The Co-chaperone DjlA N-terminal domain-containing protein from unclassified Oleiphilus presents a mixed chemical problem. Its helices offer a broad hydrophobic surface bordered by acidic side chains, so a binder has to cover nonpolar groups without stranding charges away from water.

Target sequence: MINALKNWFDELGGSKSTVTDQATANIDLCCFSLMVITASVDSVFDPSERQTIEQLGRDLFDLDNETIAEILKDAKTQAGDSTSLYEFTSLIHEHMSENEKFKLVEGLWKIAFADGQVDKYEEHIIRRVAELIYLDHARFTEARYLAETQSQ

The starting design is a 66-residue minibinder with two helices at the interface: PKLSKEERIKKAIKIFRENREFLIEFAERVKEELKEDEEEVKKIMKAVQFLMSIIPKLLIRKLLKN

Predicted complex (target, then binder):
């Protein structure tokens, strides 16, 4: 699993013309791996949640059972490796434009509104991201409004 | 008119992939801008990795909770 993330980041650093099809296949692996690592770090999930994650890996990410099991096995060893946010926030602020910050937060709101309602935990996550990247409150609120309107 | 639960889930997954692609494009641009400063590239890639970890949290929550 760590090798899959490493390969994916290495492919990001490759040439612009390299291996779009290979990058697409590796994106699904990386997304599933990130989902598992994130779920393992932030909260404990019970056996029924684990079964759901396994089915998602098969059905939505087209991963085989062996790959899924390997990712789940390795996720617990990686779960404590959250990066410190303070060192990175100034770099994000320096390099991410206001329009990019707005689009990121709008995209997070769109995911949160996908079923029509946003709970307080989801709102907290999105607010923390907006604060970390220095998106002002007016833009945060505007992004929420646009995503909510589009979902309904 | 309201979308079905299955259509809402498919939409959420599509939006997830679009957000991920956006962060990949951002990371590639900044990596090109900073390519001679490997220490700064490593720092920004870790920040992007953290931002990318948030996107699956929201998606998993929608898929597990309905």
């Amino acid at each position: 699993m760590i090798n899959a993330l490493k390969n994916w980041f290495d492919e990001l650093g490759g040439s612009k013309s390299t291996v779009t099809d290979q990058a697409t296949a590796n994106i699904d692996l990386c997304c599933f791996s990130l989902m598992v690592i994130t779920a393992s770090v932030d909260s404990v999930f019970d056996p029924s949640e684990r079964q759901t994650i396994e089915q998602l890996g098969r059905d939505l990410f087209d991963l085989d059972n062996e790959t899924i099991a390997e990712i789940l096995k390795d996720a617990k060893t990686q779960a404590g490796d959250s990066t410190s946010l303070y060192e990175f926030t100034s770099l994000i602020h320096e390099h991410m434009s206001e329009n990019e910050k707005f689009k990121l937060v709008e995209g997070l709101w769109k995911i949160a509104f996908a079923d029509g309602q946003v709970d307080k935990y989801e709102e907290h996550i999105i607010r923390r991201v907006a604060e970390l990247i220095y998106l002002d409150h007016a833009r945060f609120t505007e992004a929420r409004y646009l995503a909510e309107t589009q979902s309904q | 008119p309201k979308l079905s639960k299955e259509e809402r889930i498919k939409k959420a997954i599509k939006i997830f992939r679009e957000n991920r692609e956006f962060l990949i494009e951002f990371a590639e641009r900044v990596k090109e801008e900073l390519k001679e400063d490997e220490e700064e590239v490593k720092k920004i890639m870790k920040a992007v990795q953290f931002l990318m970890s948030i996107i699956p949290k929201l998606l998993i929550r929608k898929l597990l909770k309905n």

All structures and binding outcomes here come from computation, and none from measurement. Each trial mutates the running best, initially the starting design. Mutated residues belong to the binder, and the partners they touch belong to the target.

## Trial 1: position 46

Lysine 46, which lies against target Thr83 from the second helix, changes to leucine. Predicted binding improves relative to the running best. Leu46 meets Leu5 and Phe88, nonpolar neighbors that probably suit it better than they suit a charged side chain. The mutation is kept.

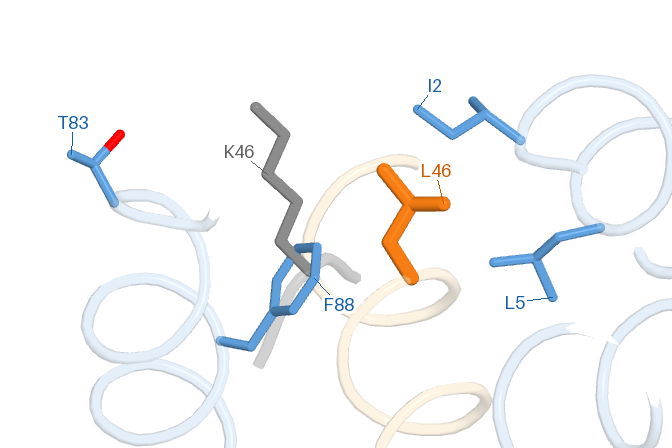
Lysine 46 to leucine near target Leu5, Thr83 and Phe88, with the old side chain gray, the new one orange and target residues blue. These views use one predicted model apiece and draw its polar contacts as dashes; the text follows the consensus of the predictions, so the two can differ.

## Trial 2: positions 45 and 65

Swap methionine 45, which touches Phe9, to alanine, and lysine 65, a loop residue salt-bridged to Asp119 and Glu122, to arginine, and the binder is expected to bind just like the running best. Ala45 still reaches Phe9, while Arg65 only grazes Asp119. The weaker charge pairing brings no evident net cost. Neither mutation is kept.

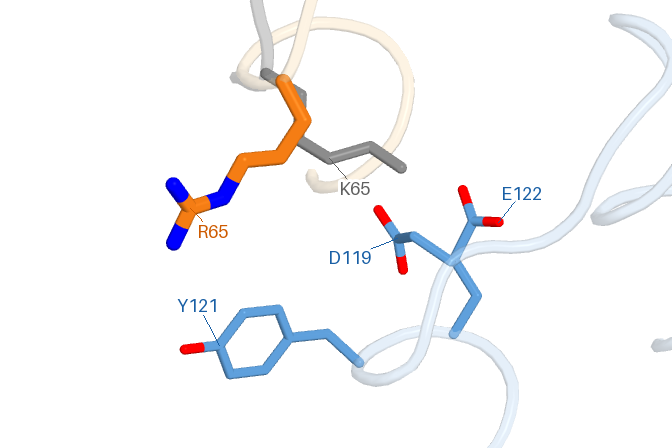
Lysine 65 to arginine near target Asp119, Tyr121 and Glu122.

## Trial 3: position 40

Glutamate 40, in the second helix and scarcely reaching Leu91, becomes methionine. Modelled binding stays level. Met40 rests against Leu91, but binder Leu46 loses target Leu5, perhaps offsetting the gain. Glutamate stays.

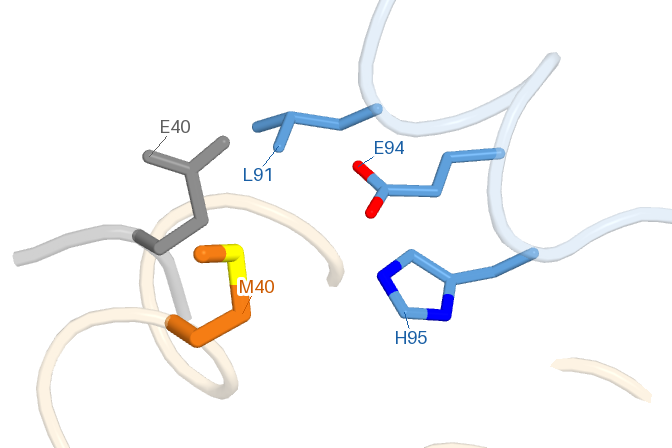
Glutamate 40 to methionine near target Leu91, Glu94 and His95.

## Trial 4: positions 29 and 63

Arginine 29, which bonds to the His95 backbone and pairs with Glu100, changes to glutamate. Leucine 63, against Thr52 and Leu56, changes to methionine. The computed consequence is preserved binding. Met63 retains Leu56, while Glu29 puts like charge beside Glu100. The contacts do not explain why this is tolerated, and the pair is set aside.

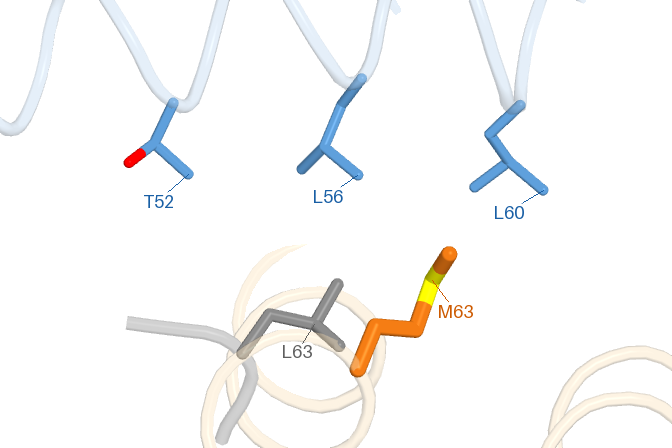
Leucine 63 to methionine near target Thr52, Leu56 and Leu60.

## Trial 5: position 49

Glutamine 49, touching Leu5, Cys30 and Cys31 from the second helix, becomes alanine. Think of this as a predicted upgrade to binding. Ala49 keeps contact with the cysteines, and its methyl group may spare the cost of burying a polar amide while also favoring the helix. It carries forward.

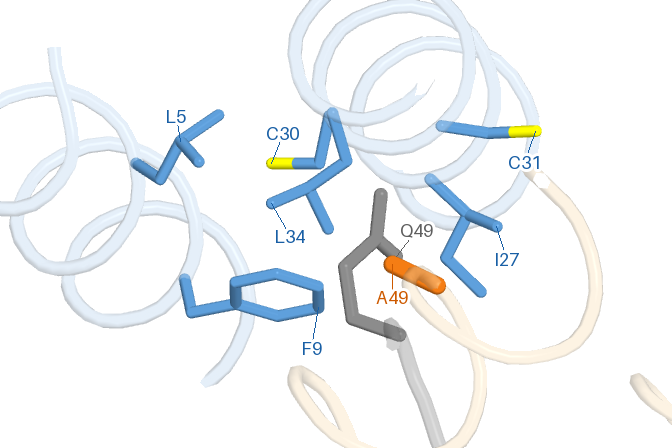
Glutamine 49 to alanine near target Leu5, Phe9, Cys30 and Cys31.

## Trial 6: positions 44 and 61

The mutations are isoleucine 44, against Leu91, to tyrosine, and arginine 61, paired with Asp119 and lying along Tyr121 and Glu122, to lysine. Predicted binding weakens relative to the running best. Tyr44 adds Ile92, but Lys61 retains only Tyr121. Lysine may lack the reach for the salt bridge, though the tyrosine could also be responsible. Both are dropped.

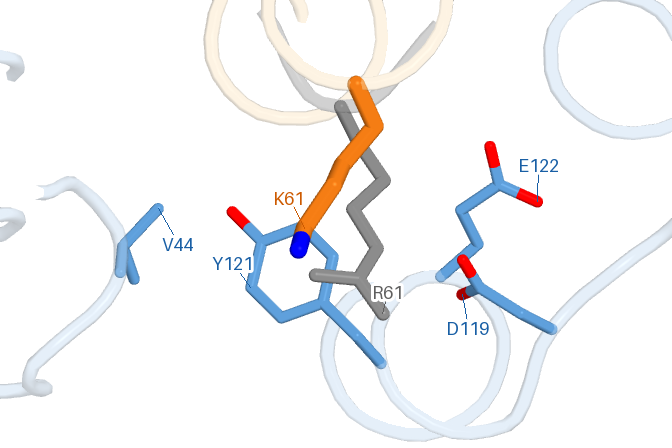
Arginine 61 to lysine near target Asp119, Tyr121 and Glu122.

## Trial 7: positions 53 and 61

Change serine 53, nestled against Cys31, Leu34 and Met35, to glutamate, and arginine 61, the partner of Asp119, to valine, and the design ends up a weaker binder in the model. Glu53 hydrogen-bonds to Thr38 but brings charge into nonpolar surroundings. Val61 touches Tyr121 and Glu122 without the salt bridge. Either could account for the decline, and neither is kept.

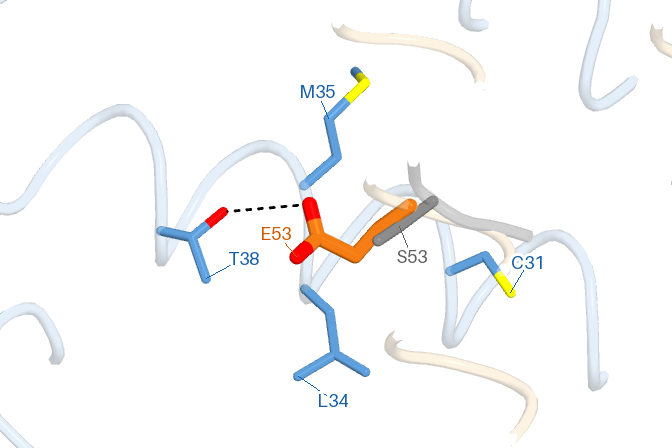
Serine 53 to glutamate near target Cys31, Leu34, Met35 and Thr38.

## Trial 8: position 53

Given serine 53 to glutamine, at that same patch of Cys31, Leu34 and Met35, computed binding stays level. Gln53 holds these contacts and hydrogen-bonds to Thr38. There appears to be room for a longer side chain, but the bond may only repay the water it displaces. Serine stays.

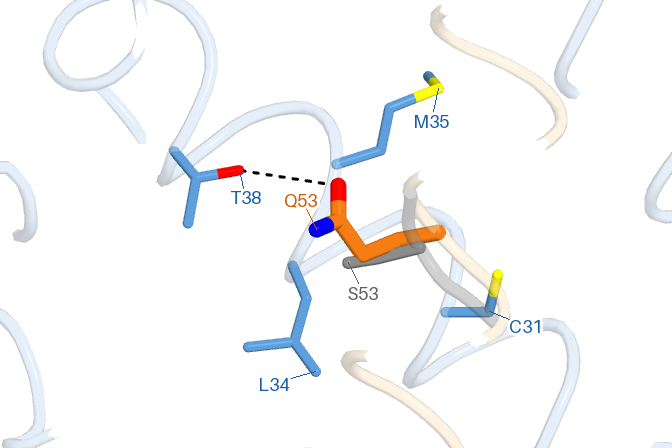
Serine 53 to glutamine near target Cys31, Leu34, Met35 and Thr38.

## Trial 9: position 46

Leucine 46, now between Phe9 and Phe88, returns to lysine. The predicted consequence is weakened binding. Lys46 keeps Phe9 but loses Phe88. Together with trial 1, this suggests that nonpolar contact with Phe88 matters. Leucine stays.

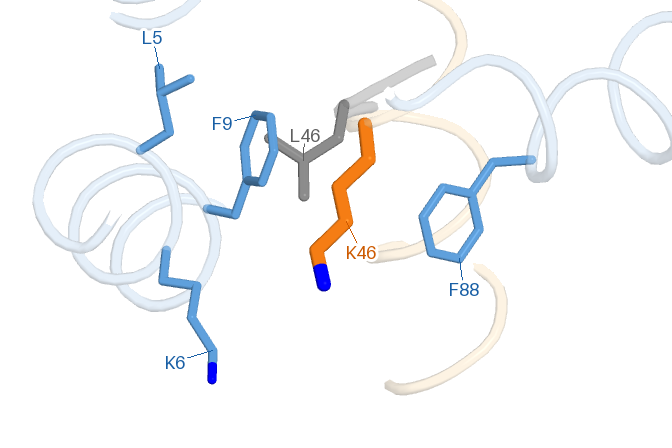
Leucine 46 to lysine near target Lys6, Phe9 and Phe88.

## Trial 10: positions 19 and 63

Asparagine 19, brushing Lys103 and Gly107 from the first helix, becomes leucine, and leucine 63, against Thr52, becomes threonine. The pair counts as an upgrade to modelled binding. Leu19 settles over Gly107, where the absence of a side chain leaves room for a hydrophobic group, and Thr63 keeps Thr52. Filling that space is a plausible reason, but neither mutation is tested alone. Both carry forward.

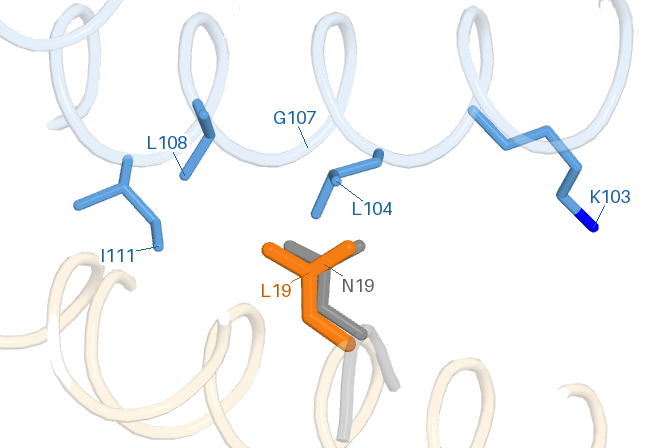
Asparagine 19 to leucine near target Lys103, Leu104, Gly107 and Ile111.

## Trial 11: positions 58 and 62

Leucine 58, among Leu108, Ile111, Glu122, Ile125 and Ile126, changes to tyrosine. Lysine 62, bonded to the Ala112 and Gln117 backbones and paired with Asp115 and Glu122, changes to arginine. Predicted binding is weaker than that of the running best. Tyr58 loses Leu108 and Ile111. Arg62 keeps the salt bridges but trades the Ala112 backbone for that of Asp115. Either larger group may fit this recess poorly, and both are dropped.

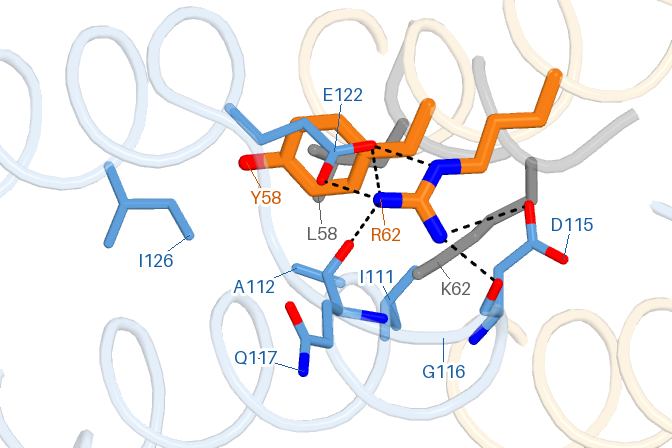
Leucine 58 to tyrosine and lysine 62 to arginine near target Ile111, Asp115 and Glu122, with the old binder laid onto the new pose.

## Trial 12: positions 16 and 52

Swap phenylalanine 16, against Leu60 and Phe61, to methionine, and methionine 52, against Ile27 and Cys31, to phenylalanine, and the binder is expected to end up weaker. Phe52 now reaches Leu60 and Phe61, while Met16 trades Phe61 for Ile111. Binder Ile13, Pro56 and Leu59 all lose target Leu60, suggesting that the relocated ring disturbs its neighbors. The exchange is not kept.

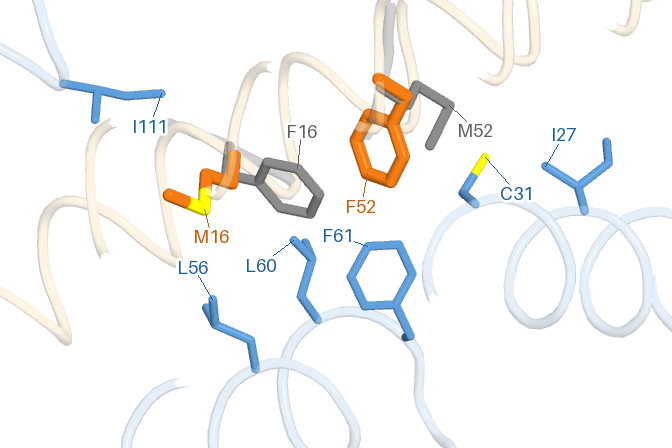
Phenylalanine 16 to methionine and methionine 52 to phenylalanine near target Cys31, Leu60 and Phe61.

## Trial 13: positions 8 and 59

Arginine 8, against Ala114 and Asp115, becomes glutamine, and leucine 59, against Leu56, Leu60 and Ile111, becomes methionine. Modelled binding stays level. Gln8 retains Asp115, and Met59 retains the leucines, apparently enough to make the lost contacts unimportant. The running best stands.

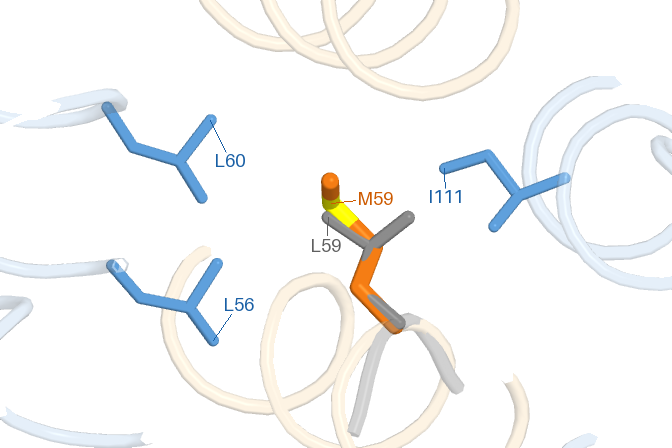
Leucine 59 to methionine near target Leu56, Leu60 and Ile111.

## Trial 14: position 53

Serine 53, currently touching Leu34 and Met35, changes to alanine. The computed consequence is preserved binding. Ala53 keeps these neighbors and adds Cys31. Since glutamine is also tolerated, the serine hydroxyl seems dispensable, though serine remains in the running best.

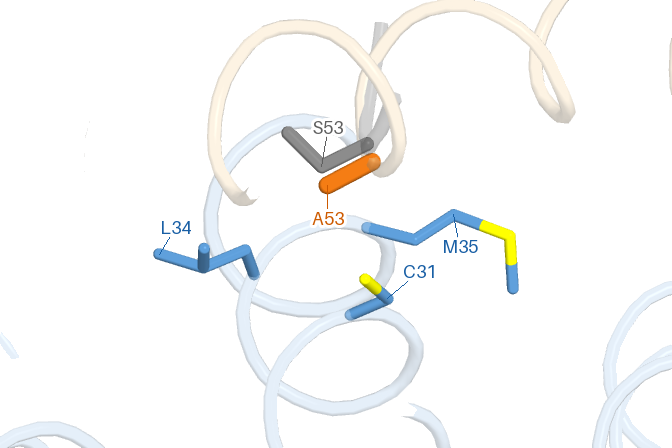
Serine 53 to alanine near target Cys31, Leu34 and Met35.

## Trial 15: position 8

Arginine 8, meeting Ala114 and Asp115 from early in the first helix, becomes lysine. Think of this as a neutral mutation for predicted binding. Lys8 keeps only Asp115, as glutamine does, so this edge position probably asks little of its side chain. Arginine stays.

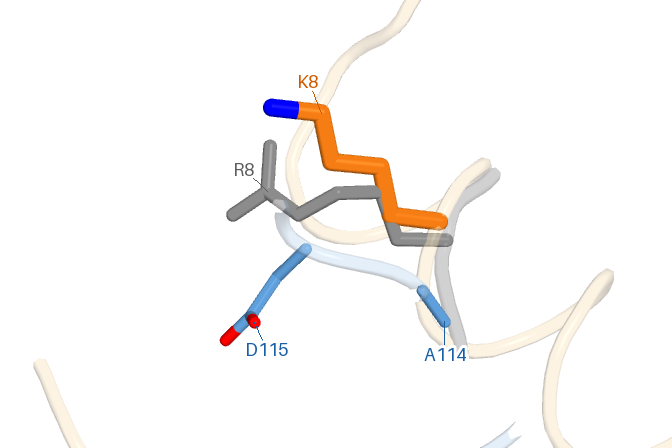
Arginine 8 to lysine near target Ala114 and Asp115.

## Trial 16: positions 55 and 65

The mutations are isoleucine 55, against Leu108, to alanine, and lysine 65, now paired with Asp115 and Glu122, to arginine. Predicted binding improves relative to the running best. Ala55 only skims Leu108 and Ile111, while binder Ile54 gains target Leu108. Arg65 adds Asp119 to its salt bridges. Arginine brings no gain in trial 2, so the smaller residue 55 or the changed background may help it settle here. Both carry forward.

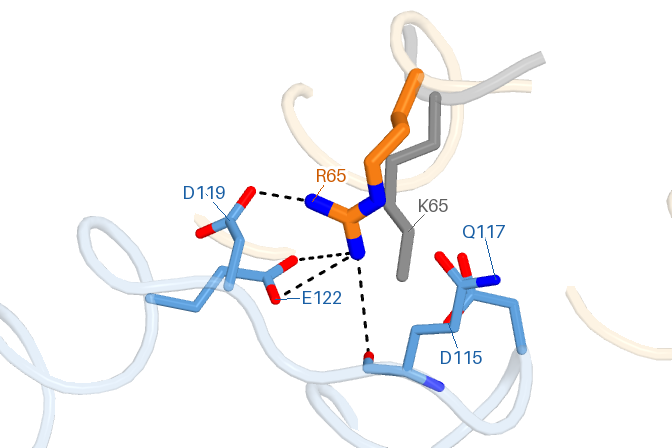
Lysine 65 to arginine near target Asp115, Asp119 and Glu122.

## Trial 17: positions 11, 27 and 52

Lysine 11 and alanine 27, first-helix residues without steady target contacts, become arginine and tyrosine respectively. Methionine 52, against target Ile27 and Cys31, becomes glutamine. The design ends up a stronger binder in the model. Arg11 hydrogen-bonds to the Ala114 backbone, binder Tyr27 covers target Ile27, and Gln52 keeps Cys31. Recruiting idle positions may widen the interface, though the contributions cannot be separated. All three are kept.

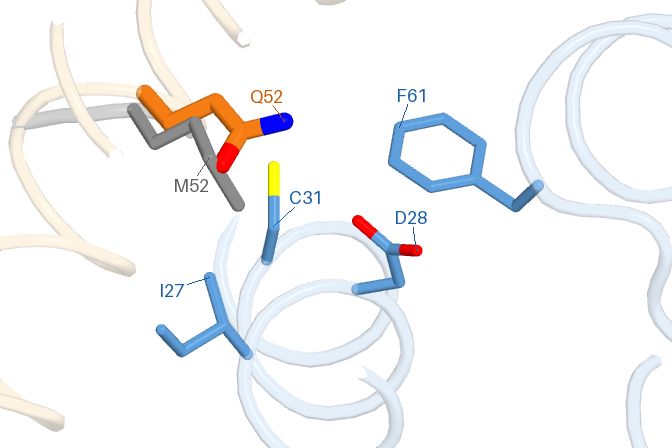
Methionine 52 to glutamine near target Ile27, Asp28, Cys31 and Phe61.

## Trial 18: positions 8 and 60

Arginine 8, now bonded to the Asp115 backbone, changes to lysine, and isoleucine 60, among Met35, Thr52, Ile53 and Leu56, changes to arginine. Computed binding drops. Lys8 preserves the backbone bond, while Arg60 pairs with Glu49 but loses Met35 and Leu56. Because lysine 8 is neutral in trial 15, the likelier cause is trading hydrophobic contact for charge at position 60. Neither is kept.

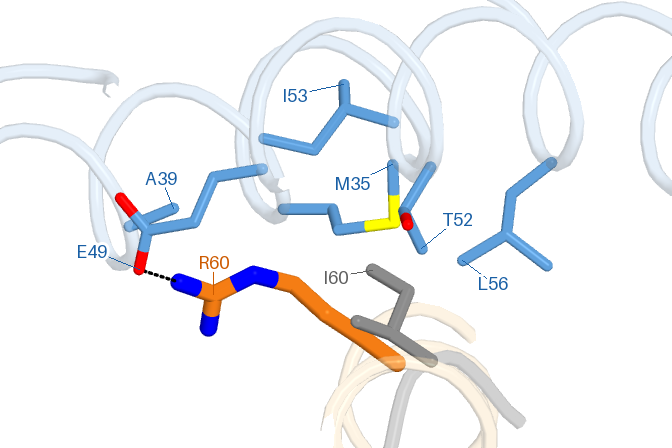
Isoleucine 60 to arginine near target Met35, Glu49, Ile53 and Leu56.

## The resulting design

The overall best comes from trial 17 and combines the mutations of trials 1, 5, 10, 16 and 17. Its interface is confidently modelled, and its predicted binding is far better than that of the starting design.

Final sequence: PKLSKEERIKRAIKIFRELREFLIEFYERVKEELKEDEEEVKKIMLAVAFLQSIAPKLLIRKTLRN

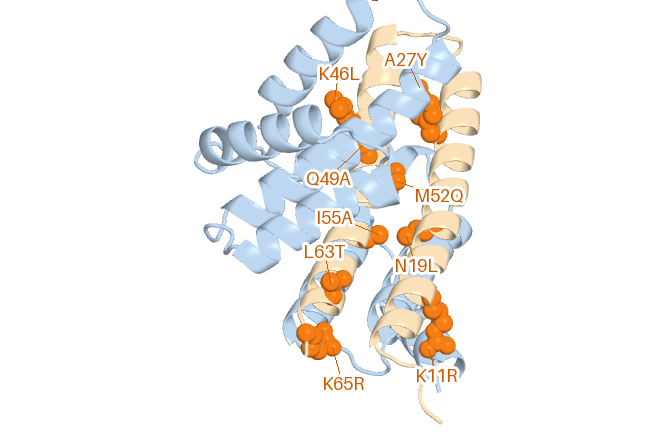
The final complex, with the target pale blue, the binder pale orange and side chains that differ from the start as orange spheres.

## What the target wants

The predictions favor nonpolar side chains sized to their surroundings. The clearest evidence is for binder Leu46 against target Phe88 and a small Ala49 beside target Cys30. Support from combined mutations extends to binder Leu19 over target Gly107, Leu58 by target Leu108 and Ile111, Ile60 by target Met35 and Leu56, and Phe16 by target Leu60 and Phe61. Binder Phe22, Phe26, Phe50, Leu51 and Ile54 complete the hydrophobic face but are never varied.

At the acidic patch of target Asp115, Asp119 and Glu122, the favored arrangement is binder Arg61, Lys62 and Arg65, the last arriving together with Ala55. Binder Arg11, Tyr27 and Gln52 are favored as a set, while positions 8 and 53 accept several uncharged or, at 8, basic side chains.

The predictions argue against lysine at binder position 46 and, less directly, against arginine at 60, aromatic rings at 52 or 58, and shortening Arg61. A new hydrogen bond or salt bridge is not by itself enough to improve predicted binding, particularly when hydrophobic contact is given up to make it.